# Editing a nanobody against the toxin RelE

A phenylalanine in a loop of the target sits surrounded by side chains from the nanobody's framework and its binding loops, the CDRs. The target is the addiction module toxin RelE from Mucilaginibacter. Every structure and outcome here comes from calculation, not from measurement.

Target sequence: MYRLVVLKSAAEDIKESAKWYEEQKEGLGKRFKSQVLHKLNNVQRNPLLYAVKFSEQFRFAQVDVFPFLIVFEIVGDEVRVNSVFHTSRNPSRF

Starting nanobody: QVQLVESGGGLVQAGDSLRLSCAASGRTFDIAEMGWFRQAPGKERERVASILLKTDRTDYADSVKGRFTISRDNAKRTLYLQMNTLKPEDTAVYYCAAKVGLDTVYWGQGTQVTVSS

Predicted structure:
């Protein structure tokens, strides 16, 4: 079983997005965090189901219900979560 | 819709350097990851280097580590590949690619790099 490591950048992503959702509707931030956690548990159980398609390093998982992607990598026995970002309008600084 | 245009390819001698550029336009705010790929005649397209735009984490193919450097300029919406110590084995069409969302990848038309011995 892989060890799940949520890097600081990903933890901040989750916190910021959950705060924004909670400001929109009471309980929505909690629901967002719950869906992120659910997906992270699935990734931890079987990270190889999320194929590398672009790099040999970075893998992407879609958060259920919410338009967010989890970016992670496998390093040894660790699943390292790099970021959690919105799929439209503002995840890229290009 | 993302458009990618590569430039900077050409014919060089082994040991030379080249810098490739990839100008991105359109809906570039959705790009999660960018990279350079190459395809030599009769071979499958292979990843050369990639960069995760949110964190600047990079990944390189073993065959180019230490020789090639991927970088970017957000203000110019441009991706770069600095290729040093070029070898004849680096001869290929080089493609810029941008990953949007989970499965969508946009490709440029490619730029030819030819390294003669």
């Amino acid at each position: 079983m892989y060890r799940l490591v949520v890097l600081k950048s990903a933890a901040e992503d989750i916190k910021e997005s959950a705060k924004w959702y909670e400001e929109q509707k009471e309980g929505l931030g909690k629901r967002f965090k719950s869906q992120v956690l659910h997906k992270l548990n699935n990734v931890q159980r079987n990270p190889l189901l999320y194929a590398v398609k672009f790099s040999e390093q970075f893998r992407f998982a879609q958060v259920d219900v919410f338009p967010f992607l989890i970016v992670f990598e496998i390093v040894g026995d660790e699943v390292r979560v790099n970021s959690v970002f919105h799929t439209s309008r503002n995840p890229s600084r290009f | 819709q993302v458009q990618l245009v590569e430039s900077g390819g050409g014919l060089v001698q082994a040991g030379d350097s080249l810098r490739l550029s990839c100008a991105a336009s359109g809906r570039t705010f959705d790009i999660a990851e960018m990279g350079w790929f190459r395809q030599a005649p009769g071979k499958e397209r292979e990843r050369v280097a990639s960069i995760l735009l949110k964190t600047d984490r990079t990944d390189y193919a073993d065959s180019v580590k230490g020789r090639f450097t991927i970088s970017r300029d957000n203000a110019k919406r441009t991706l770069y590949l600095q290729m040093n110590t070029l070898k004849p084995e680096d001869t290929a069409v080089y493609y810029c690619a941008a990953k949007v969302g989970l499965d969508t990848v946009y490709w440029g038309q490619g730029t030819q790099v030819t390294v003669s011995s």

Numbering runs sequentially along each chain, not by an antibody scheme. The surrounded residue is target Phe54, and the site also includes Phe58, Phe60, Phe85 and a tail ending in Phe94. Each variant edits the current lead, meaning the best binder so far.

## 1. S50D

What happens when binder Ser50, in CDR2, becomes aspartate?

Result: S50D is predicted to be harmless but no help, and is not kept. Serine rests against target Phe54. Aspartate preserves that contact and also reaches target Ser55, with no evident benefit.

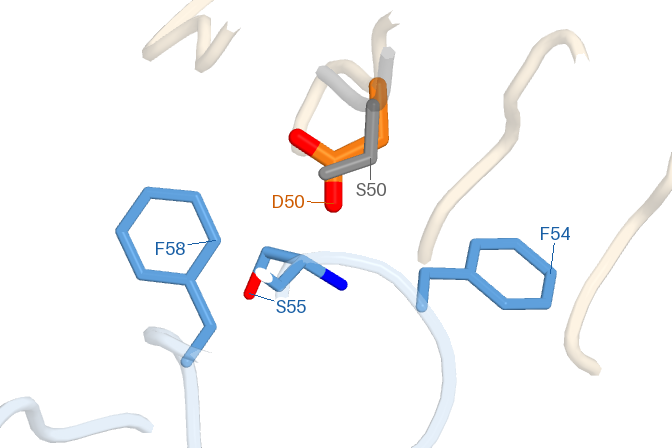
S50D beside target Phe54, Ser55 and Phe58, with the old side chain gray, the new one orange and target residues blue. In every panel, a dashed line is a polar contact in that particular model; a bond that most other predictions lack is treated as absent in the text.

## 2. R57P

How does proline fare in place of binder Arg57, in CDR2?

Result: The calculation disfavors R57P. Arginine lies against target Phe58, forms a salt bridge with Glu73 and hydrogen-bonds to Asn82. Proline has neither the charge nor the reach for this, which may explain the loss, though the variant cannot be placed reliably on the target.

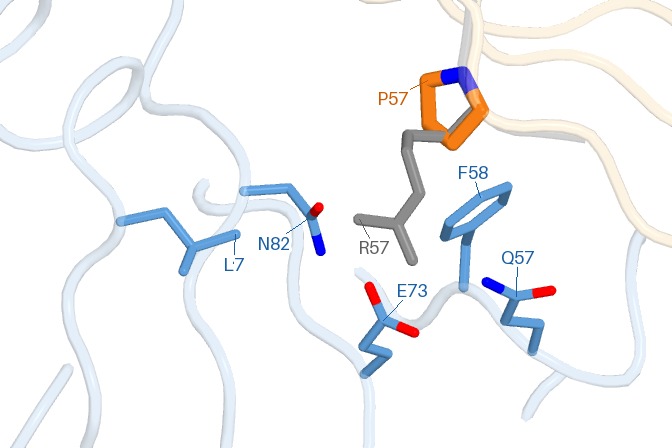
R57P laid onto the current lead's pose, near target Phe58, Glu73 and Asn82.

## 3. A97T

What does threonine do in place of binder Ala97, at the start of CDR3?

Result: A97T is predicted to diminish binding. Alanine touches target Phe54, and a branched side chain may crowd that ring. The variant's binding geometry is too uncertain to confirm this.

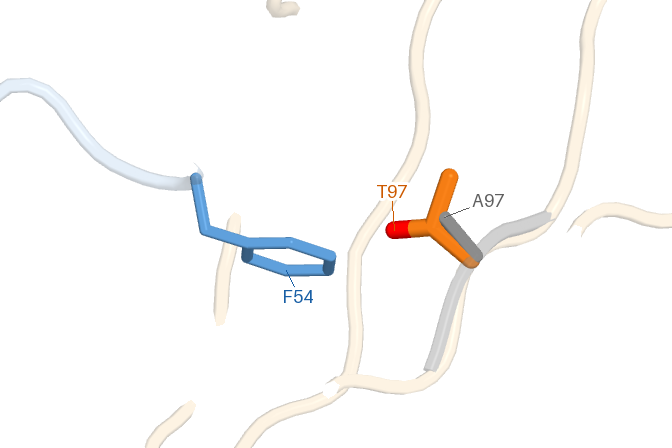
A97T laid onto the current lead's pose, beside target Phe54.

## 4. R57A

What if binder Arg57 becomes alanine?

Result: R57A is expected to reduce affinity. No dependable model of the complex emerges, but alanine cannot supply arginine's bonds to target Glu73 and Asn82. Since alanine and proline both lose ground, the missing arginine is a likelier cause than proline's rigid backbone alone.

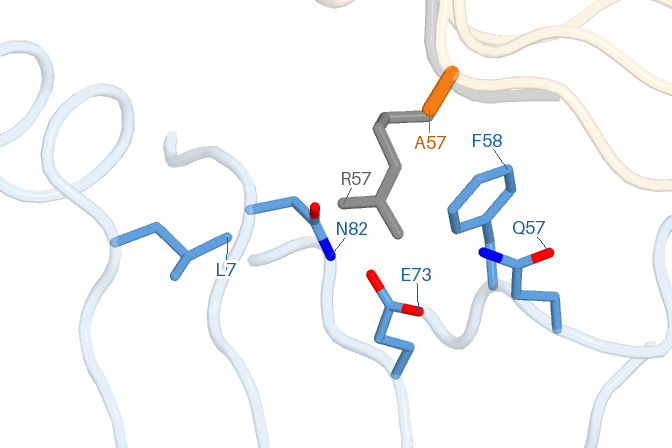
R57A overlaid on the current lead's pose, near target Phe58, Glu73 and Asn82.

## 5. E33S

How does serine compare with binder Glu33, in CDR1?

Result: E33S is predicted to be harmful. Glutamate lies against target Phe54, Phe58 and Phe60 and hydrogen-bonds to Ser55. Serine is probably too short to do both jobs, although the variant's placement is unresolved.

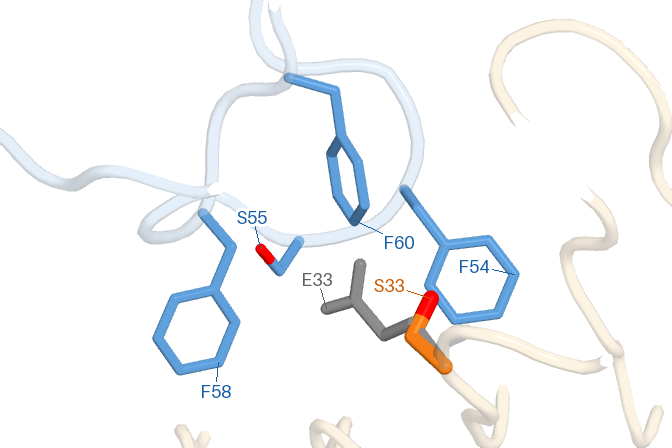
E33S overlaid on the current lead's pose, among target Phe54, Ser55, Phe58 and Phe60.

## 6. I31N

What follows when binder Ile31, in CDR1, becomes asparagine?

Result: I31N is disfavored by the calculation. Isoleucine only grazes target Phe94, and the variant has no trustworthy pose, so contacts explain little. A polar residue here might unsettle the loop itself.

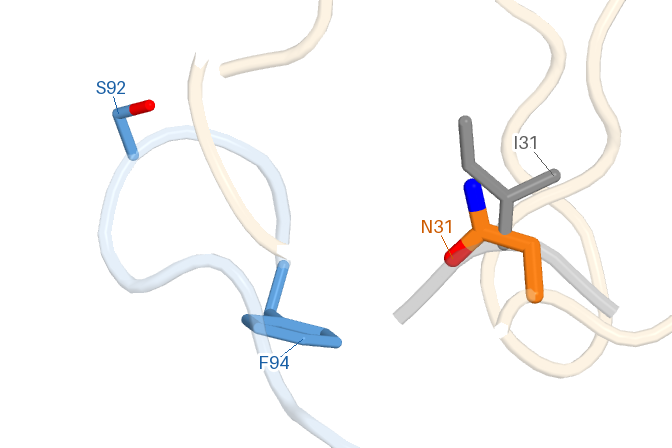
I31N near target Ser92 and Phe94.

## 7. L102I

What comes of exchanging binder Leu102, in CDR3, for isoleucine?

Result: L102I leaves predicted binding about the same, so the starting design remains the current lead. Leucine contacts target Phe60 and Leu69, whereas isoleucine contacts Gln62 and Leu69. Either hydrophobic shape seems acceptable.

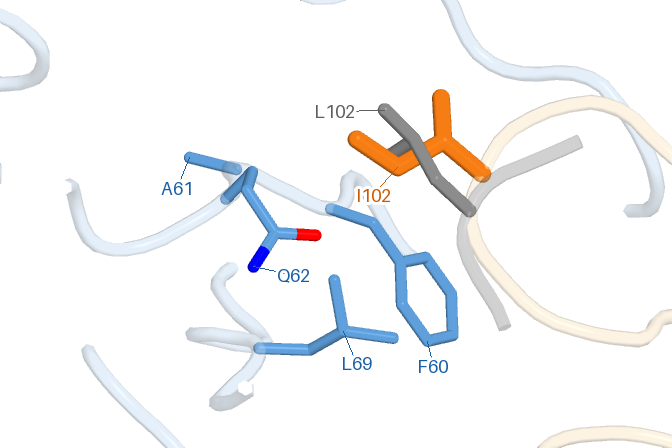
L102I near target Phe60, Gln62 and Leu69.

## 8. K99M

How does methionine fare in place of binder Lys99, in CDR3?

Result: K99M is predicted to boost binding greatly, and this variant becomes the current lead. Lysine lies against target Phe54 and Phe60. Methionine keeps both contacts and adds target Lys53. A neutral chain of similar length probably suits these rings better, and it removes a positive charge near the target's lysine.

Elsewhere, binder Glu33 gains a hydrogen bond to the backbone of target Phe54, and the backbone of binder Leu102 gains one to target Lys53. Binder Leu52 loses contact with target Val71.

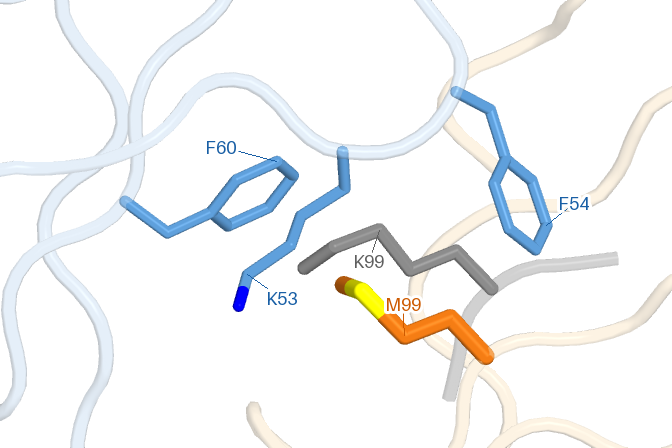
K99M beside target Lys53, Phe54 and Phe60.

## 9. L53M

What if binder Leu53, in CDR2, becomes methionine?

Result: The modelled interface improves, and L53M joins K99M in the current lead. Just before this edit, leucine merely brushes target Asn90 and Ser92. Methionine settles against Ser92 and Phe94, probably because its longer, flexible chain reaches the tail more easily. Binder Asn74 also gains contact with target Arg93.

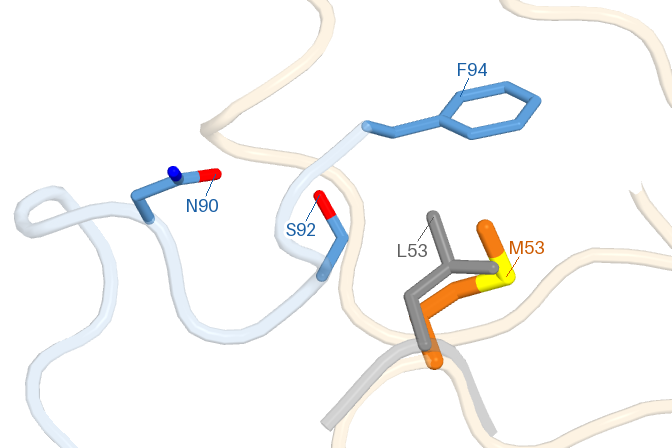
L53M near target Asn90, Ser92 and Phe94.

## 10. K54R

How does arginine compare with binder Lys54, in CDR2?

Result: K54R makes little difference to expected affinity and is not carried forward. Both side chains form a salt bridge with target Asp13 and lie against Phe85. Arginine also brings its charge close to target Arg93, which may offset any benefit.

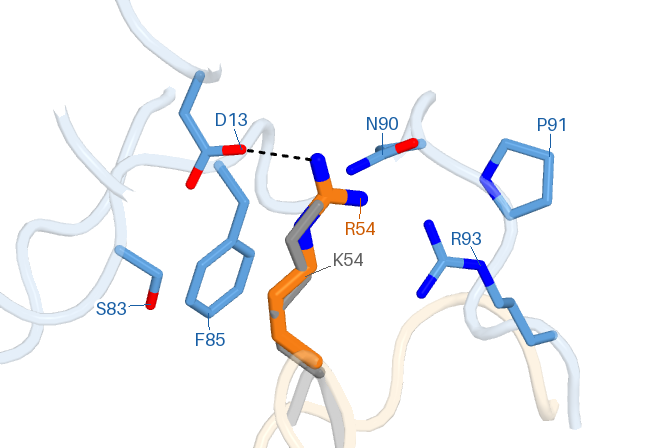
K54R near target Asp13, Phe85 and Arg93.

## 11. G101F

What happens when binder Gly101, in CDR3, becomes phenylalanine?

Result: The calculation strongly disfavors G101F. Glycine scarcely meets target Leu69, while phenylalanine contacts Gln62 and Thr87, and binder Asp59 gains contact with target Gln57. These additions do not explain the loss. The loop may need glycine's small size or backbone freedom.

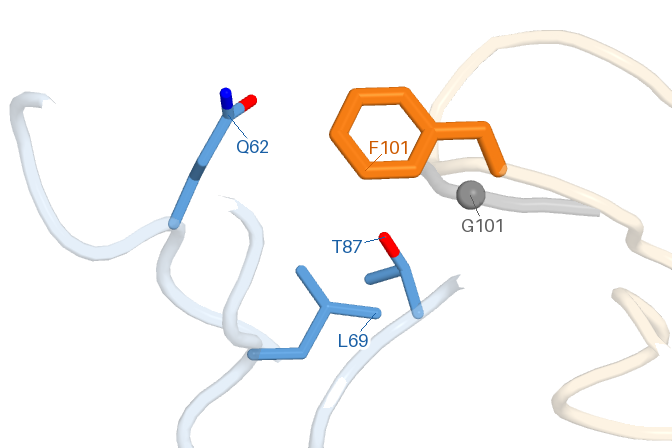
G101F near target Gln62, Leu69 and Thr87.

## 12. E33I

What does isoleucine do in place of binder Glu33?

Result: With E33I, the modelled interface deteriorates. Isoleucine still touches target Phe54 and Phe60 but cannot make glutamate's hydrogen bond to the Phe54 backbone. Binder Arg47 also loses its bond to that backbone, as does binder Leu102 to target Lys53. New contacts, including a hydrogen bond from binder Ser50 to the Phe54 backbone, apparently do not compensate.

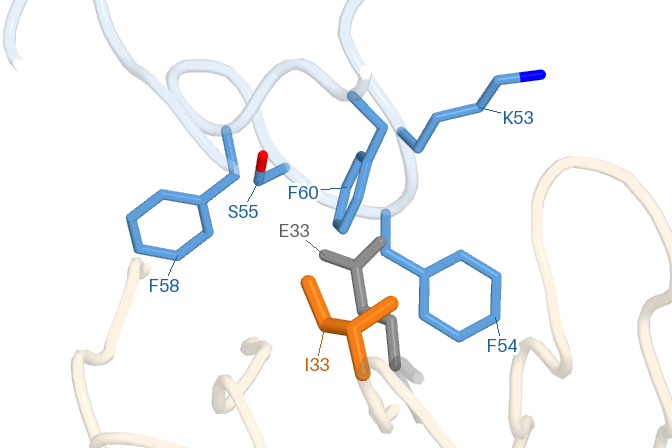
E33I among target Lys53, Phe54, Phe58 and Phe60.

## 13. D30A

What follows when binder Asp30, in CDR1, becomes alanine?

Result: D30A is expected to enhance affinity and joins L53M and K99M in the current lead. Aspartate rests against target Ser88, whereas alanine only skims Thr87, Pro91 and Ser92. The backbone of binder Lys54 gains a hydrogen bond to target Arg93. A small, neutral side chain may let the tail settle more comfortably against the binder.

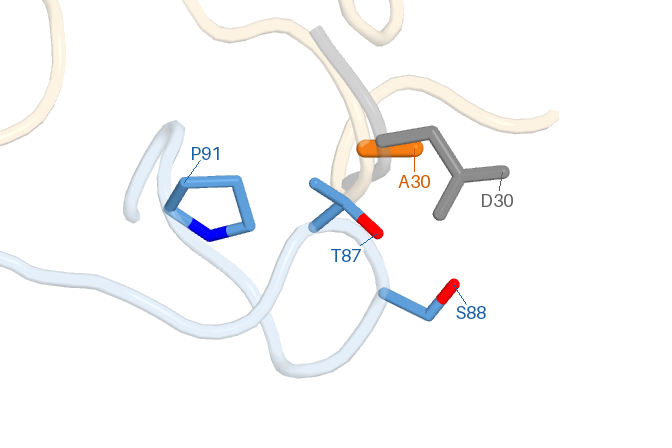
D30A near target Thr87, Ser88 and Pro91.

## 14. S50D

How does aspartate at binder position 50 fare in the current lead?

Result: S50D is now predicted to be very harmful. As before, aspartate adds target Ser55 to serine's contact with Phe54. This time binder Glu33 loses its hydrogen bond to the target Phe54 backbone, binder Arg47 stops packing against target Glu56, and the binder Lys54 backbone loses its bond to target Arg93.

Both hydrogen bonds arose after the first S50D variant, which may explain why a once tolerated edit is now costly.

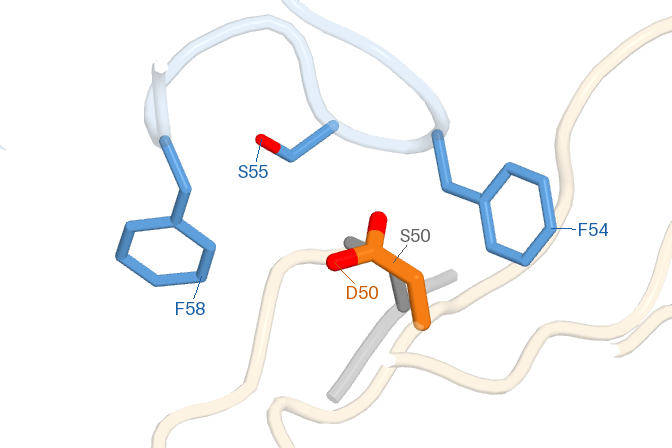
S50D beside target Phe54, Ser55 and Phe58.

## 15. E33L

What if binder Glu33 becomes leucine?

Result: E33L is predicted to diminish binding sharply. Leucine keeps target Phe54 and Phe60 and adds Ser55 and Phe58, but gives up the hydrogen bond to the Phe54 backbone. Binder Thr28 and Phe29 lose their backbone bonds to target Ser92, though Thr28 gains a bond to the backbone of target Phe94. With serine, isoleucine and leucine all disfavored, this position seems to need both reach and a polar tip.

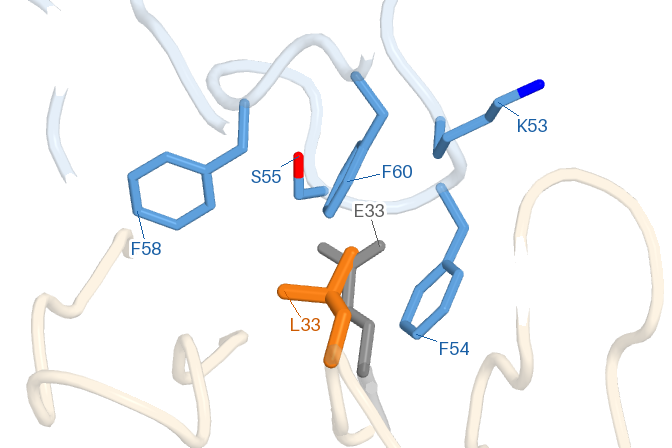
E33L among target Phe54, Ser55, Phe58 and Phe60.

## 16. K54D

What comes of exchanging binder Lys54 for aspartate?

Result: K54D is expected to reduce affinity. Aspartate stays against target Phe85 and hydrogen-bonds to Ser83, but the salt bridge with Asp13 disappears, along with backbone bonds to Pro91 and Arg93. Binder Thr28 and Phe29 also lose their bonds to target Ser92. Since arginine is tolerated here, positive charge probably matters.

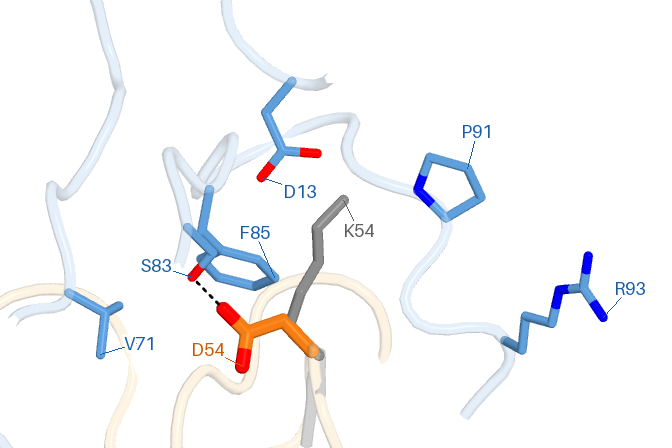
K54D near target Asp13, Ser83, Phe85, Pro91 and Arg93.

## The best design and what the target wants

The best design carries D30A, L53M and K99M. The calculation favors it by a wide margin over the start and models its interface with confidence.

Final nanobody: QVQLVESGGGLVQAGDSLRLSCAASGRTFAIAEMGWFRQAPGKERERVASILMKTDRTDYADSVKGRFTISRDNAKRTLYLQMNTLKPEDTAVYYCAAMVGLDTVYWGQGTQVTVSS

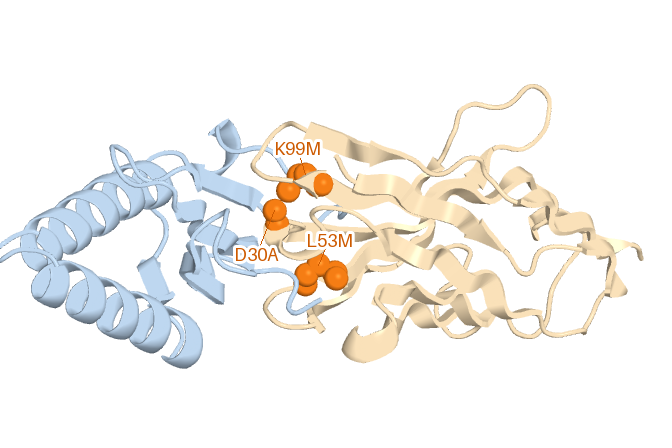
The final complex, with the target pale blue, the binder pale orange and the side chains changed by D30A, L53M and K99M as orange spheres.

Around target Phe54 and Phe60, the predictions favor nonpolar packing from the binder: methionine at 99, a small alanine at 97, and leucine or isoleucine at 102. Binder Glu33 is the exception, touching the rings while hydrogen-bonding to the target backbone. Binder Phe37, Arg47 and Val105 also surround target Phe54, but no variant tests them.

Along the target's tail, the predictions favor methionine at binder position 53, alanine at 30 and the original isoleucine at 31, with the CDR1 backbone bonded to target Ser92. They also favor long, positive side chains opposite the target's acids: lysine or arginine at binder position 54 for Asp13, and arginine at 57 for Glu73.

The calculation argues against shortening binder Arg57, reversing the charge at 54, making 33 short or purely hydrophobic, enlarging 97 or 101, and placing aspartate at 50 in the improved design. Added contacts alone are a poor guide to predicted binding, especially when hydrogen bonds to the backbone are lost in exchange.